Substitutions in a nanobody against a Sphingomonadales SH3 domain-containing protein

Target, an SH3 domain-containing protein or one domain of it: MKNSDISSALATPPPSSGPARKSFALQGRTARLDPRTNAVRPDLADVRLAEYVFAPHYAAPLSYRTNAPATLREGRRPDSAVLAELKAGEAFEVLELAGGHAWGIAPLLGLVGYCDAALLEKVQ

Starting nanobody: EVQLVESGGGLVQPGRSLTLSCAASGFIFSNASEGWYRQAPGKQRELVAAIYGGSINYADSVKGRFTISRDNAKNSIYLQMNSLRPEDTALYYCAILQLERDDYGDPYYELYWGQGTQVTVSS

Folding the sequences together gives this model.
């Protein structure tokens, strides 16, 4: 069975990355997720959230680090809002590499966003 | 606020078909991710099928047997399940994930789940 450690969303409310597990009502269940602190998109989520959230695809984070100072943004566009500035050598967990951008998690900051893939190197 | 109600589950013999329906109330944005997942007793929850934009994804275990569709006029999501197997026995849930903004304009995803409908495939 894939994702054998995922528990039922109906019986056990999911915790988001870092915060306490959220509760679901039996009827009209909802959960609210901040995309700047939870690695969730409508098309892709961090596989570590699979027991908590629905997503059509999941990715396992790959360990990278910045090779130079890098800007973390809410989106792929250069005019997207800045979330933070990452230092050179800072850890970054990559969930998707596409179109010259990386989407992932800056674990020291607890933030999720996009940065220039050219400014990242895979940790071997 | 979106509420989801699943229906169409039941007890069927292997090789038969079922259609699950998910009636949504409330507004669903055109850019929402909508889908079905299932959980068998003692097992982890798994994705069955999802629609996001013009793209559809199926779990490998159901490809070629299951078809997801959406009727925007009825605000409903369907799962056609053909060639059912005992391994398909599970509680099936409808889900929607859509981007909302709070009063300050900050984005968040709202995840909605239904109560589930039981499908039992027994030989």
């Amino acid at each position: 069975m894939k994702n054998s450690d995922i528990s039922s969303a109906l019986a056990t409310p999911p915790p988001s990355s870092g915060p306490a597990r959220k509760s679901f009502a039996l009827q009209g269940r909802t959960a609210r997720l901040d995309p700047r602190t939870n690695a969730v998109r409508p098309d892709l989520a961090d596989v570590r959230l699979a027991e908590y959230v629905f997503a059509p695809h999941y990715a396992a984070p790959l360990s990278y680090r910045t090779n130079a100072p890098a800007t973390l943004r809410e989106g792929r566009r250069p005019d997207s809002a800045v979330l933070a500035e990452l230092k050179a050598g800072e850890a970054f967990e990559v969930l998707e590499l596409a179109g010259g951008h990386a989407w992932g998690i800056a674990p020291l900051l607890g933030l999720v966003g996009y940065c220039d893939a050219a400014l990242l190197e895979k940790v071997q | 606020e979106v509420q989801l109600v699943e229906s169409g589950g039941g007890l069927v013999q292997p090789g038969r078909s079922l259609t699950l329906s998910c009636a949504a109330s409330g507004f669903i944005f055109s850019n929402a991710s909508e889908g079905w997942y299932r959980q068998a007793p003692g097992k982890q929850r798994e994705l069955v099928a999802a629609i996001y934009g013009g793209s559809i994804n199926y779990a490998d275990s159901v490809k070629g047997r299951f078809t997801i569709s959406r009727d925007n006029a009825k605000n409903s999501i369907y799962l056609q399940m053909n060639s059912l197997r005992p391994e398909d026995t599970a509680l099936y849930y409808c889900a929607i994930l859509q981007l909302e903004r709070d009063d300050y304009g900050d984005p968040y995803y709202e995840l909605y789940w239904g109560q589930g409908t039981q499908v039992t495939v027994s030989s």

The site consists mostly of target loops, with a short strand from Thr30 to Leu33. The nanobody's third binding loop, CDR3, pairs with that strand through backbone hydrogen bonds. Binder Tyr37, Leu47, Ala50 and Ala95 gather around target Phe54, while CDR1 and CDR2 reach target Pro42 and Pro56. Numbering runs sequentially along each chain and follows no antibody scheme.

All structures and effects here are a model's predictions, plausible but untested. Each step modifies the best design so far, called the reference.

Step 1. What follows from leucine in place of Pro107 and glutamine in place of Tyr112? Prediction: predicted affinity is about the same, and the starting design remains the reference. The old side chains rest against target Pro35 and Thr30, respectively, which the new ones only graze. Binder Glu110 loses its salt bridge to target Arg32, while binder Gln115 gains contact with target Arg29, perhaps in compensation.

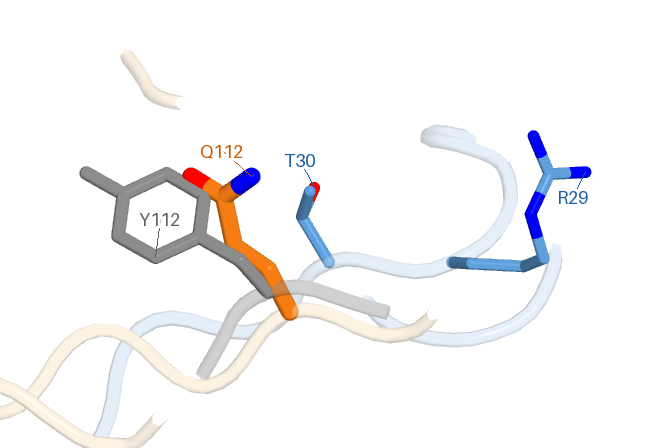
Glutamine (orange) in place of Tyr112 (gray), with target Arg29 and Thr30 (blue). These views use one predicted model apiece and draw its polar contacts as dashes; only those that persist from model to model count as bonds in the text.

Step 2. How does leucine in place of Tyr109 fare? Prediction: predicted affinity is far higher, and this design becomes the reference. Leucine keeps the backbone hydrogen bond to target Leu33 and the contacts with Pro35 and Pro42, but trades packing against target Arg41 for Leu33 and Val40. The pose shifts, and binder Leu97 meets target Pro42. A branched aliphatic side chain probably fits this nonpolar patch better than a long ring with a polar tip.

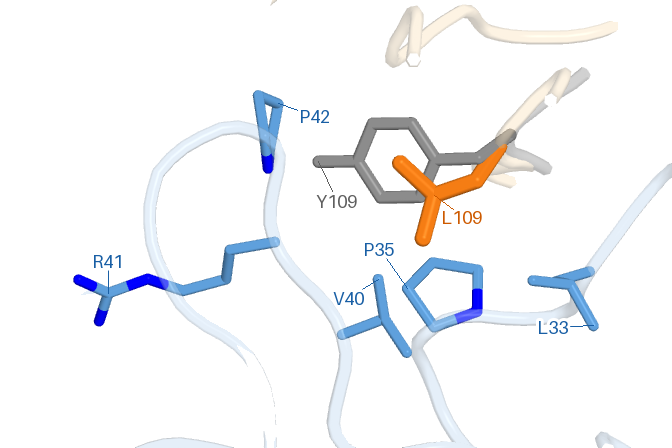
Leucine in place of Tyr109, among target Leu33, Pro35, Val40, Arg41 and Pro42.

Step 3. What about threonine in place of Asn57 and methionine in place of Ala95? Prediction: the pair gives lower predicted affinity and is dropped. Asn57 hydrogen-bonds to the backbone of target Pro56, whereas threonine bonds to His57. Methionine touches target Phe54, as alanine does. Either the exchanged bond or the added bulk could be responsible.

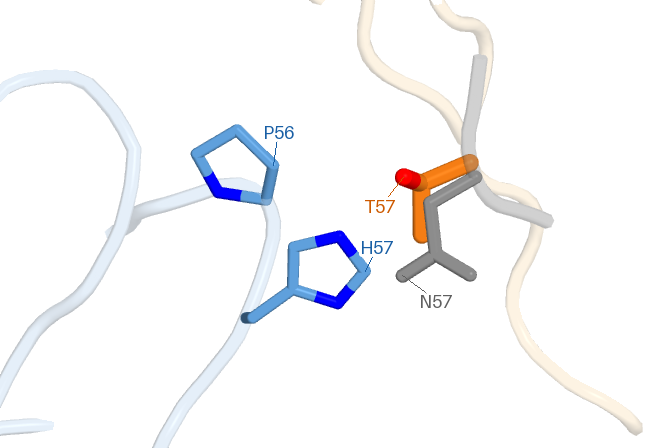
Threonine in place of Asn57, beside target Pro56 and His57.

Step 4. What does phenylalanine in place of both Ser33 and Leu111 do? Prediction: predicted affinity is lower, so the reference stands. Phe33 lies against target Pro42, Asp43 and Pro56 but cannot make serine's hydrogen bond to the Pro42 backbone. Phe111 still meets target Phe54 but loses the backbone bonds to Thr30 and Ala31. The pose shifts, suggesting that one or both rings are hard to accommodate.

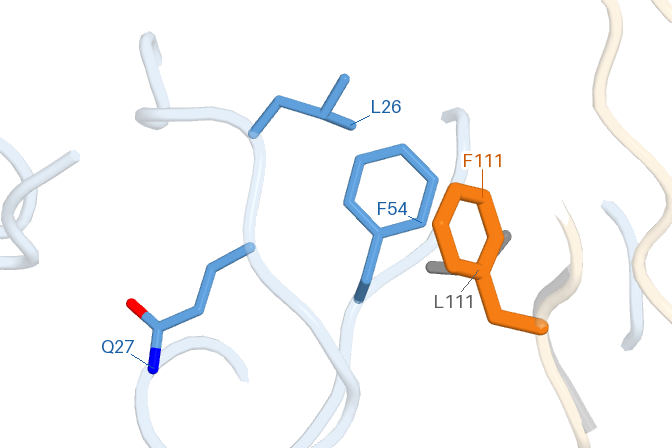
Phenylalanine in place of Leu111, with target Leu26, Gln27 and Phe54 and the old binder overlaid on the new pose.

Step 5. What comes of alanine in place of Tyr52 and leucine in place of Ala95? Prediction: predicted affinity is far lower, and neither is kept. In the reference, binder Tyr52 covers target Pro42 and Asp43, and Ala95 touches target Phe54. The variant cannot be placed reliably, so lost ring packing and crowding at Phe54 are only possible explanations.

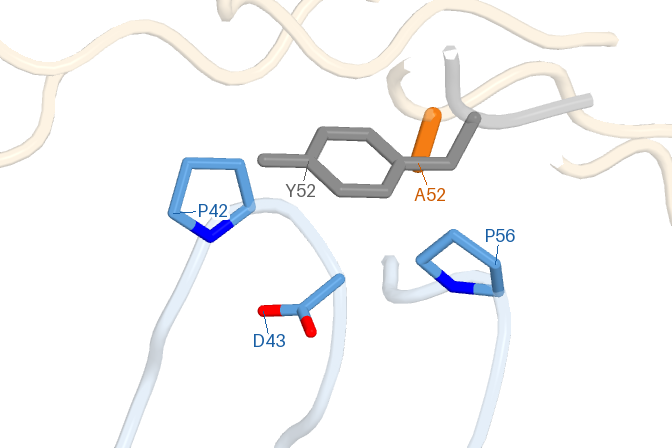
Alanine in place of binder Tyr52, with target Pro42, Asp43 and Pro56.

Step 6. What is the effect of alanine in place of Gly105? Prediction: it lowers predicted affinity, so glycine stays. Neither residue touches the target consistently, and contacts do not explain the result. Glycine may allow a loop shape that alanine disfavors.

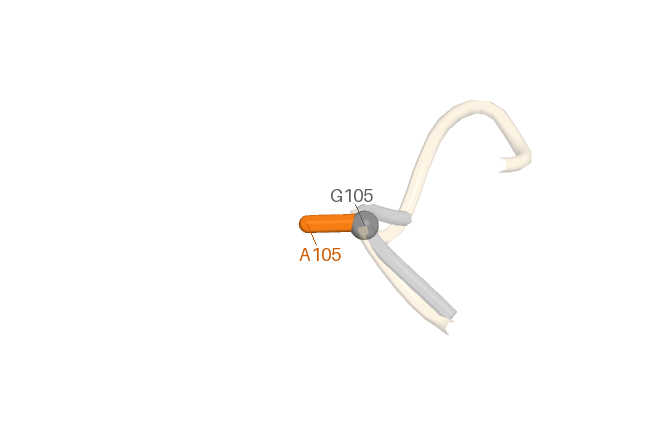
Alanine in place of Gly105, with no target residue near enough to draw.

Step 7. How does glutamate in place of Asp106 compare? Prediction: predicted affinity is essentially unchanged, and the reference keeps aspartate. Both acids form a salt bridge with target Arg36. The longer glutamate also approaches the like charge of target Glu74, with no evident net cost.

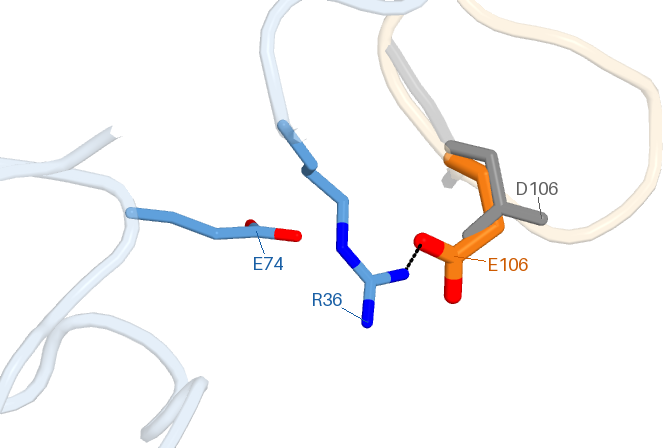
Glutamate in place of Asp106, near target Arg36 and Glu74.

Step 8. What happens with lysine in place of Pro107 and valine in place of Glu110? Prediction: the variant has far lower predicted affinity and is discarded. Pro107 rests against target Pro35, Arg36 and Glu74, while Glu110 hydrogen-bonds to target Thr30 and pairs with Arg32. No dependable pose emerges for the variant. Adding a positive charge and removing a negative one near two arginines is a plausible cause.

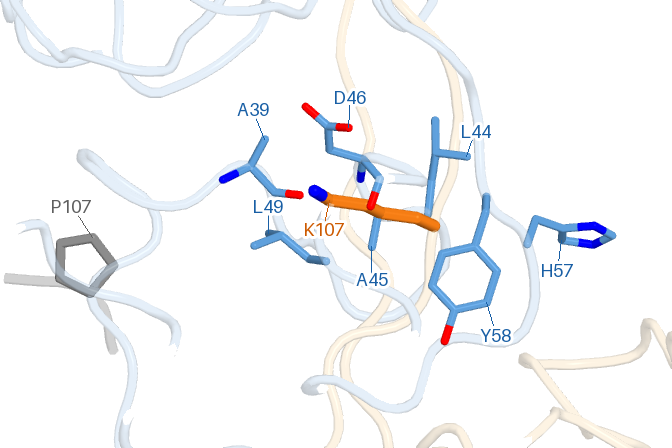
Lysine in place of Pro107, overlaid on the earlier pose, with target residues including Leu44, Asp46 and Tyr58.

Step 9. What does histidine in place of Leu111 bring? Prediction: predicted affinity is lower, and leucine stays. Histidine retains the backbone bond to target Ala31 and the packing against Phe54, adding contact with Val53 and a hydrogen bond to the Phe54 backbone. However, the bond to target Thr30 disappears, as does binder Glu110's packing against target Arg32. The new bond may not repay these losses and the cost of burying a polar ring.

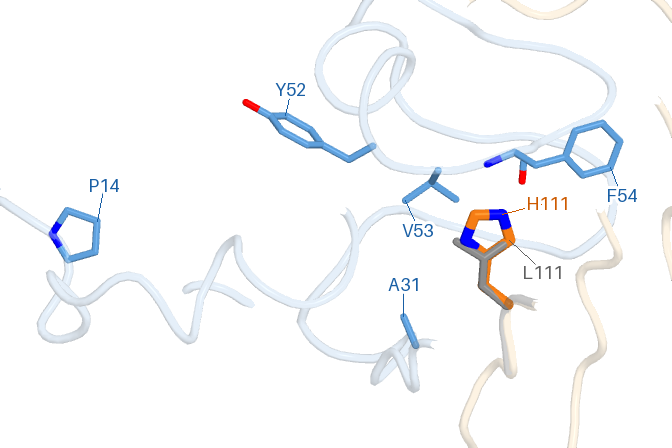
Histidine in place of Leu111, near target Ala31, Val53 and Phe54.

Step 10. And valine in place of Leu111? Prediction: predicted affinity stays about level, and the reference is retained. Valine rests on target Thr30, giving up leucine's backbone bonds and its contact with target Phe54. As the pose shifts, new contacts appear, including binder Leu99 with target Pro35, which may offset the losses.

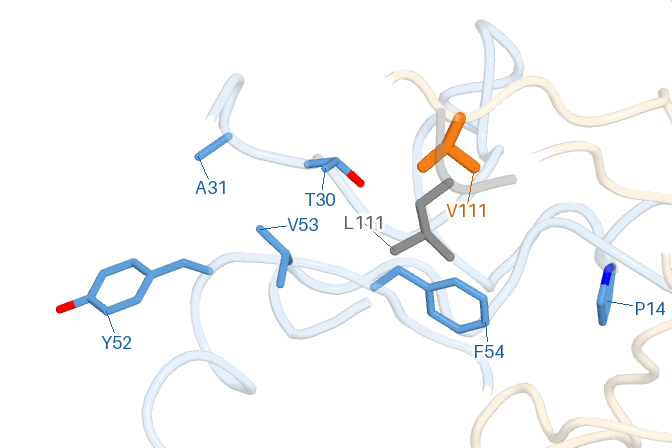
Valine in place of Leu111, near target Thr30, Ala31, Val53 and Phe54.

Step 11. What results from phenylalanine in place of Gly35 and asparagine in place of Tyr112? Prediction: far lower predicted affinity rules the pair out. Glycine only brushes target Phe54, whereas the new ring presses on Phe54 and Pro56, and the pose shifts. Asparagine loses tyrosine's contact with target Thr30. Crowding at one position, lost packing at the other, or both could be the cause.

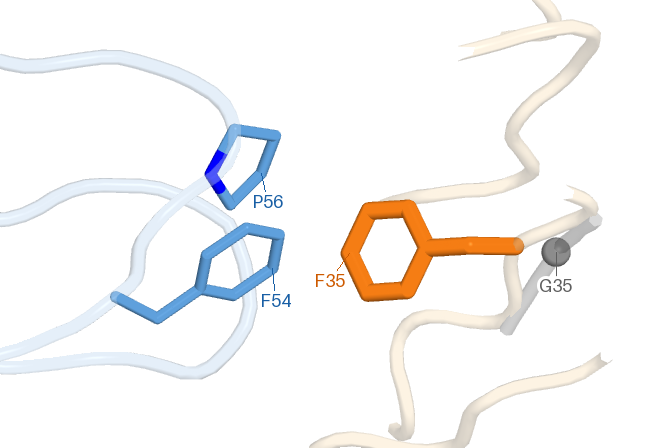
Phenylalanine in place of Gly35, with target Phe54 and Pro56 and the old binder overlaid on the new pose.

Step 12. How do alanine in place of Ser33 and arginine in place of Asp106 fare? Prediction: predicted affinity is higher, and both enter the reference. Alanine keeps contact with target Pro56 but loses the hydrogen bond to Pro42. Arginine replaces a salt bridge to target Arg36 with a like-charge encounter. These local changes do not explain the gain. It may arise elsewhere, as binder Tyr52 reaches target Pro56 and binder Tyr108 hydrogen-bonds to target Arg32.

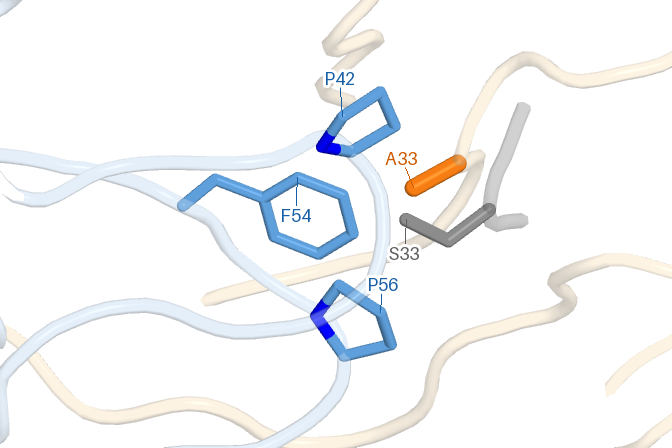
Alanine in place of Ser33, with target Pro42, Phe54 and Pro56.

Step 13. What about phenylalanine in place of both Gly35 and Ala50? Prediction: predicted affinity is far lower, so both small residues stay. Phe35 meets target Pro56, and Phe50 meets target Asp43, Pro56 and His57, but neither keeps its predecessor's contact with Phe54. The nanobody adopts a different pose, probably because the original has no room for these rings.

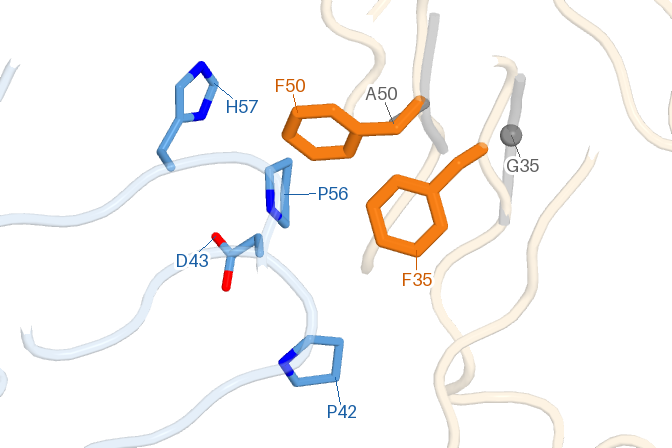
Phenylalanine in place of binder Gly35 and Ala50, with target Pro42, Asp43, Pro56 and His57 and the old binder overlaid on the new pose.

Step 14. What follows from phenylalanine in place of Ala95 and glutamine in place of Tyr108? Prediction: the result is far lower predicted affinity, and the reference holds. Phe95 reaches target Pro56 as well as Phe54, but the pose shifts and binder Leu47 and Ala50 lose Phe54. Glutamine only skims target Arg32, where tyrosine both packs and hydrogen-bonds. Either disruption could account for the drop.

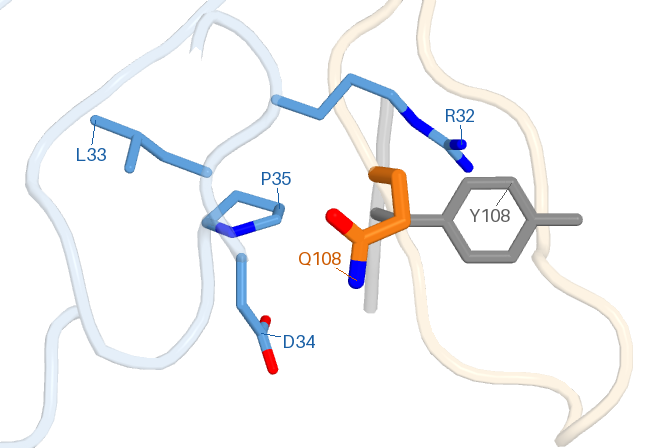
Glutamine in place of Tyr108, alongside target Arg32, Leu33, Asp34 and Pro35.

Step 15. What happens with asparagine in place of Leu111 and methionine in place of Tyr112? Prediction: higher predicted affinity makes this the new reference. Asparagine keeps leucine's contacts with target Ala31 and Phe54, adding packing against Val53 and a hydrogen bond to the Phe54 backbone. Methionine takes over tyrosine's contact with target Thr30. The pose shifts, and binder Tyr37 gains bonds to the backbone of target Ala50 and Val53. Histidine makes the same Phe54 bond in step 9, so that bond alone seems insufficient. Asparagine's smaller size, the methionine or the new seating may matter.

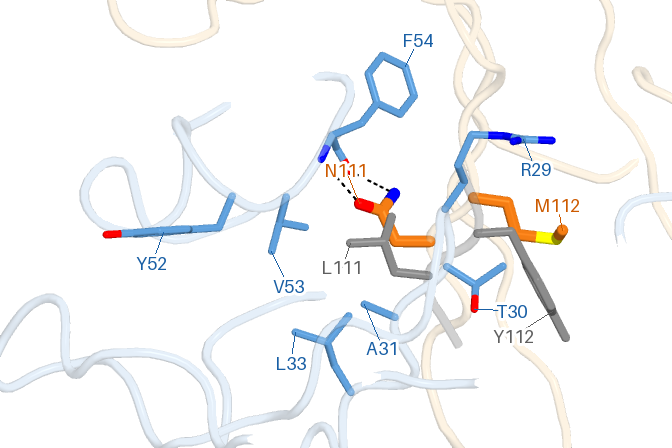
Asparagine in place of Leu111 and methionine in place of Tyr112, near target Thr30, Ala31, Val53 and Phe54.

Step 16. What comes of tryptophan in place of Ala33 and methionine in place of Asn111? Prediction: predicted affinity is far lower, and neither is adopted. The variant's pose is too uncertain to read contacts from. Tryptophan may overfill alanine's space beside target Pro56, and methionine cannot donate asparagine's side-chain hydrogen bond to target Phe54.

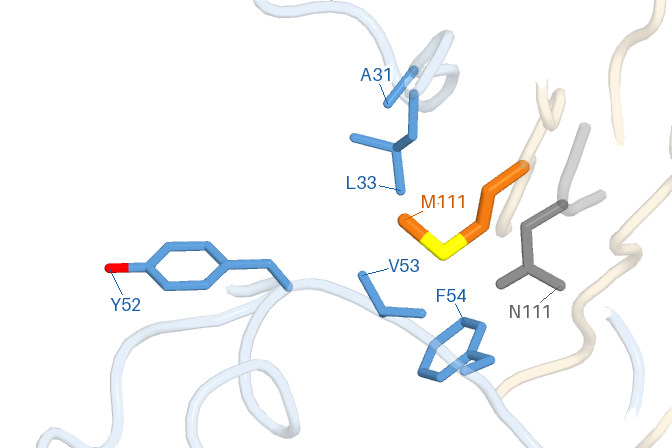
Methionine in place of Asn111, with target Ala31, Leu33, Val53 and Phe54.

Step 17. How do aspartate in place of Asn111 and tyrosine in place of Met112 compare? Prediction: the pair is set aside, with far lower predicted affinity. Tyrosine touches target Thr30, as methionine does. Aspartate keeps the modelled bonds to target Ala31 and Phe54 but no longer packs against Phe54. Binder Tyr37 and Leu109 also lose packing against target Val53 and Pro35, respectively. Since earlier references tolerate Tyr112, a negative charge in a largely nonpolar spot is the likelier cause.

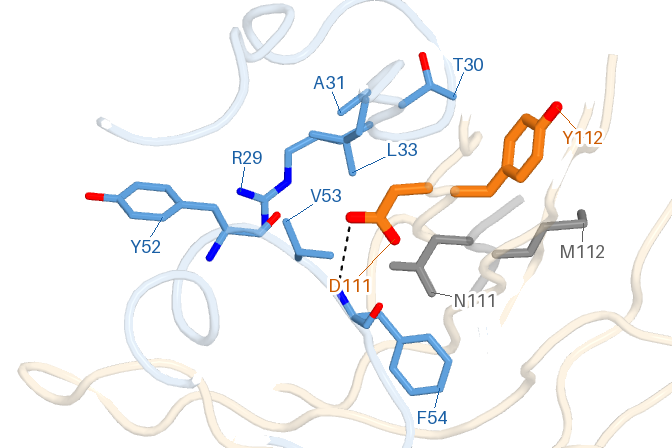
Aspartate in place of Asn111 and tyrosine in place of Met112, near target Thr30, Ala31, Val53 and Phe54.

The best design comes from step 15, with predicted affinity far higher than the start's and a confidently modelled interface. It carries Ala33, Arg106, Leu109, Asn111 and Met112.

Final nanobody: EVQLVESGGGLVQPGRSLTLSCAASGFIFSNAAEGWYRQAPGKQRELVAAIYGGSINYADSVKGRFTISRDNAKNSIYLQMNSLRPEDTALYYCAILQLERDDYGRPYLENMWGQGTQVTVSS

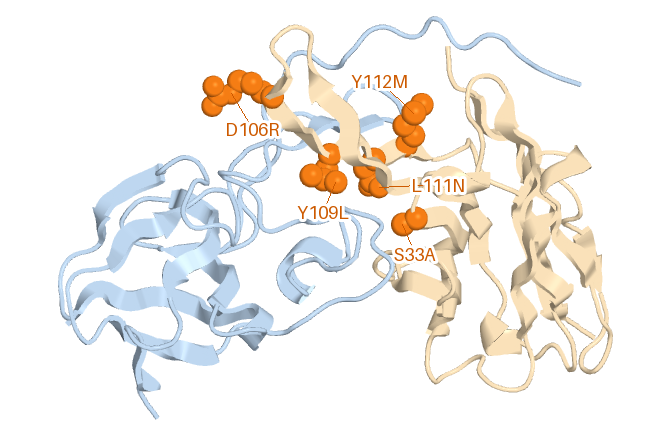
The final complex, with the target pale blue, the binder pale orange and side chains that differ from the start as orange spheres.

The predictions favor a binder whose backbone at positions 109, 111 and 113 pairs with target Leu33, Ala31 and Arg29. The clearest side-chain preference is leucine over tyrosine at 109, against target Pro35, Val40 and Pro42. A compact, neutral amide at 111 is favored together with methionine at 112, as is alanine at 33 together with arginine at 106, though neither pair's gain can be assigned to one member. The favored design also keeps Gly105, Tyr108 against target Arg32, Tyr52 against target Pro42, and the hydrogen bonds from Tyr37 and Asn57 to the target backbone.

Around target Phe54 and Pro56, the predictions favor small residues at binder positions 33, 35, 50 and 95, flanked by Tyr37, Leu47 and Leu97. Every variant that enlarges one of those small residues has lower predicted affinity, although each carries a second substitution. The predictions also argue against histidine at 111 and, less directly, against aspartate there or a more positive charge at 107 and 110.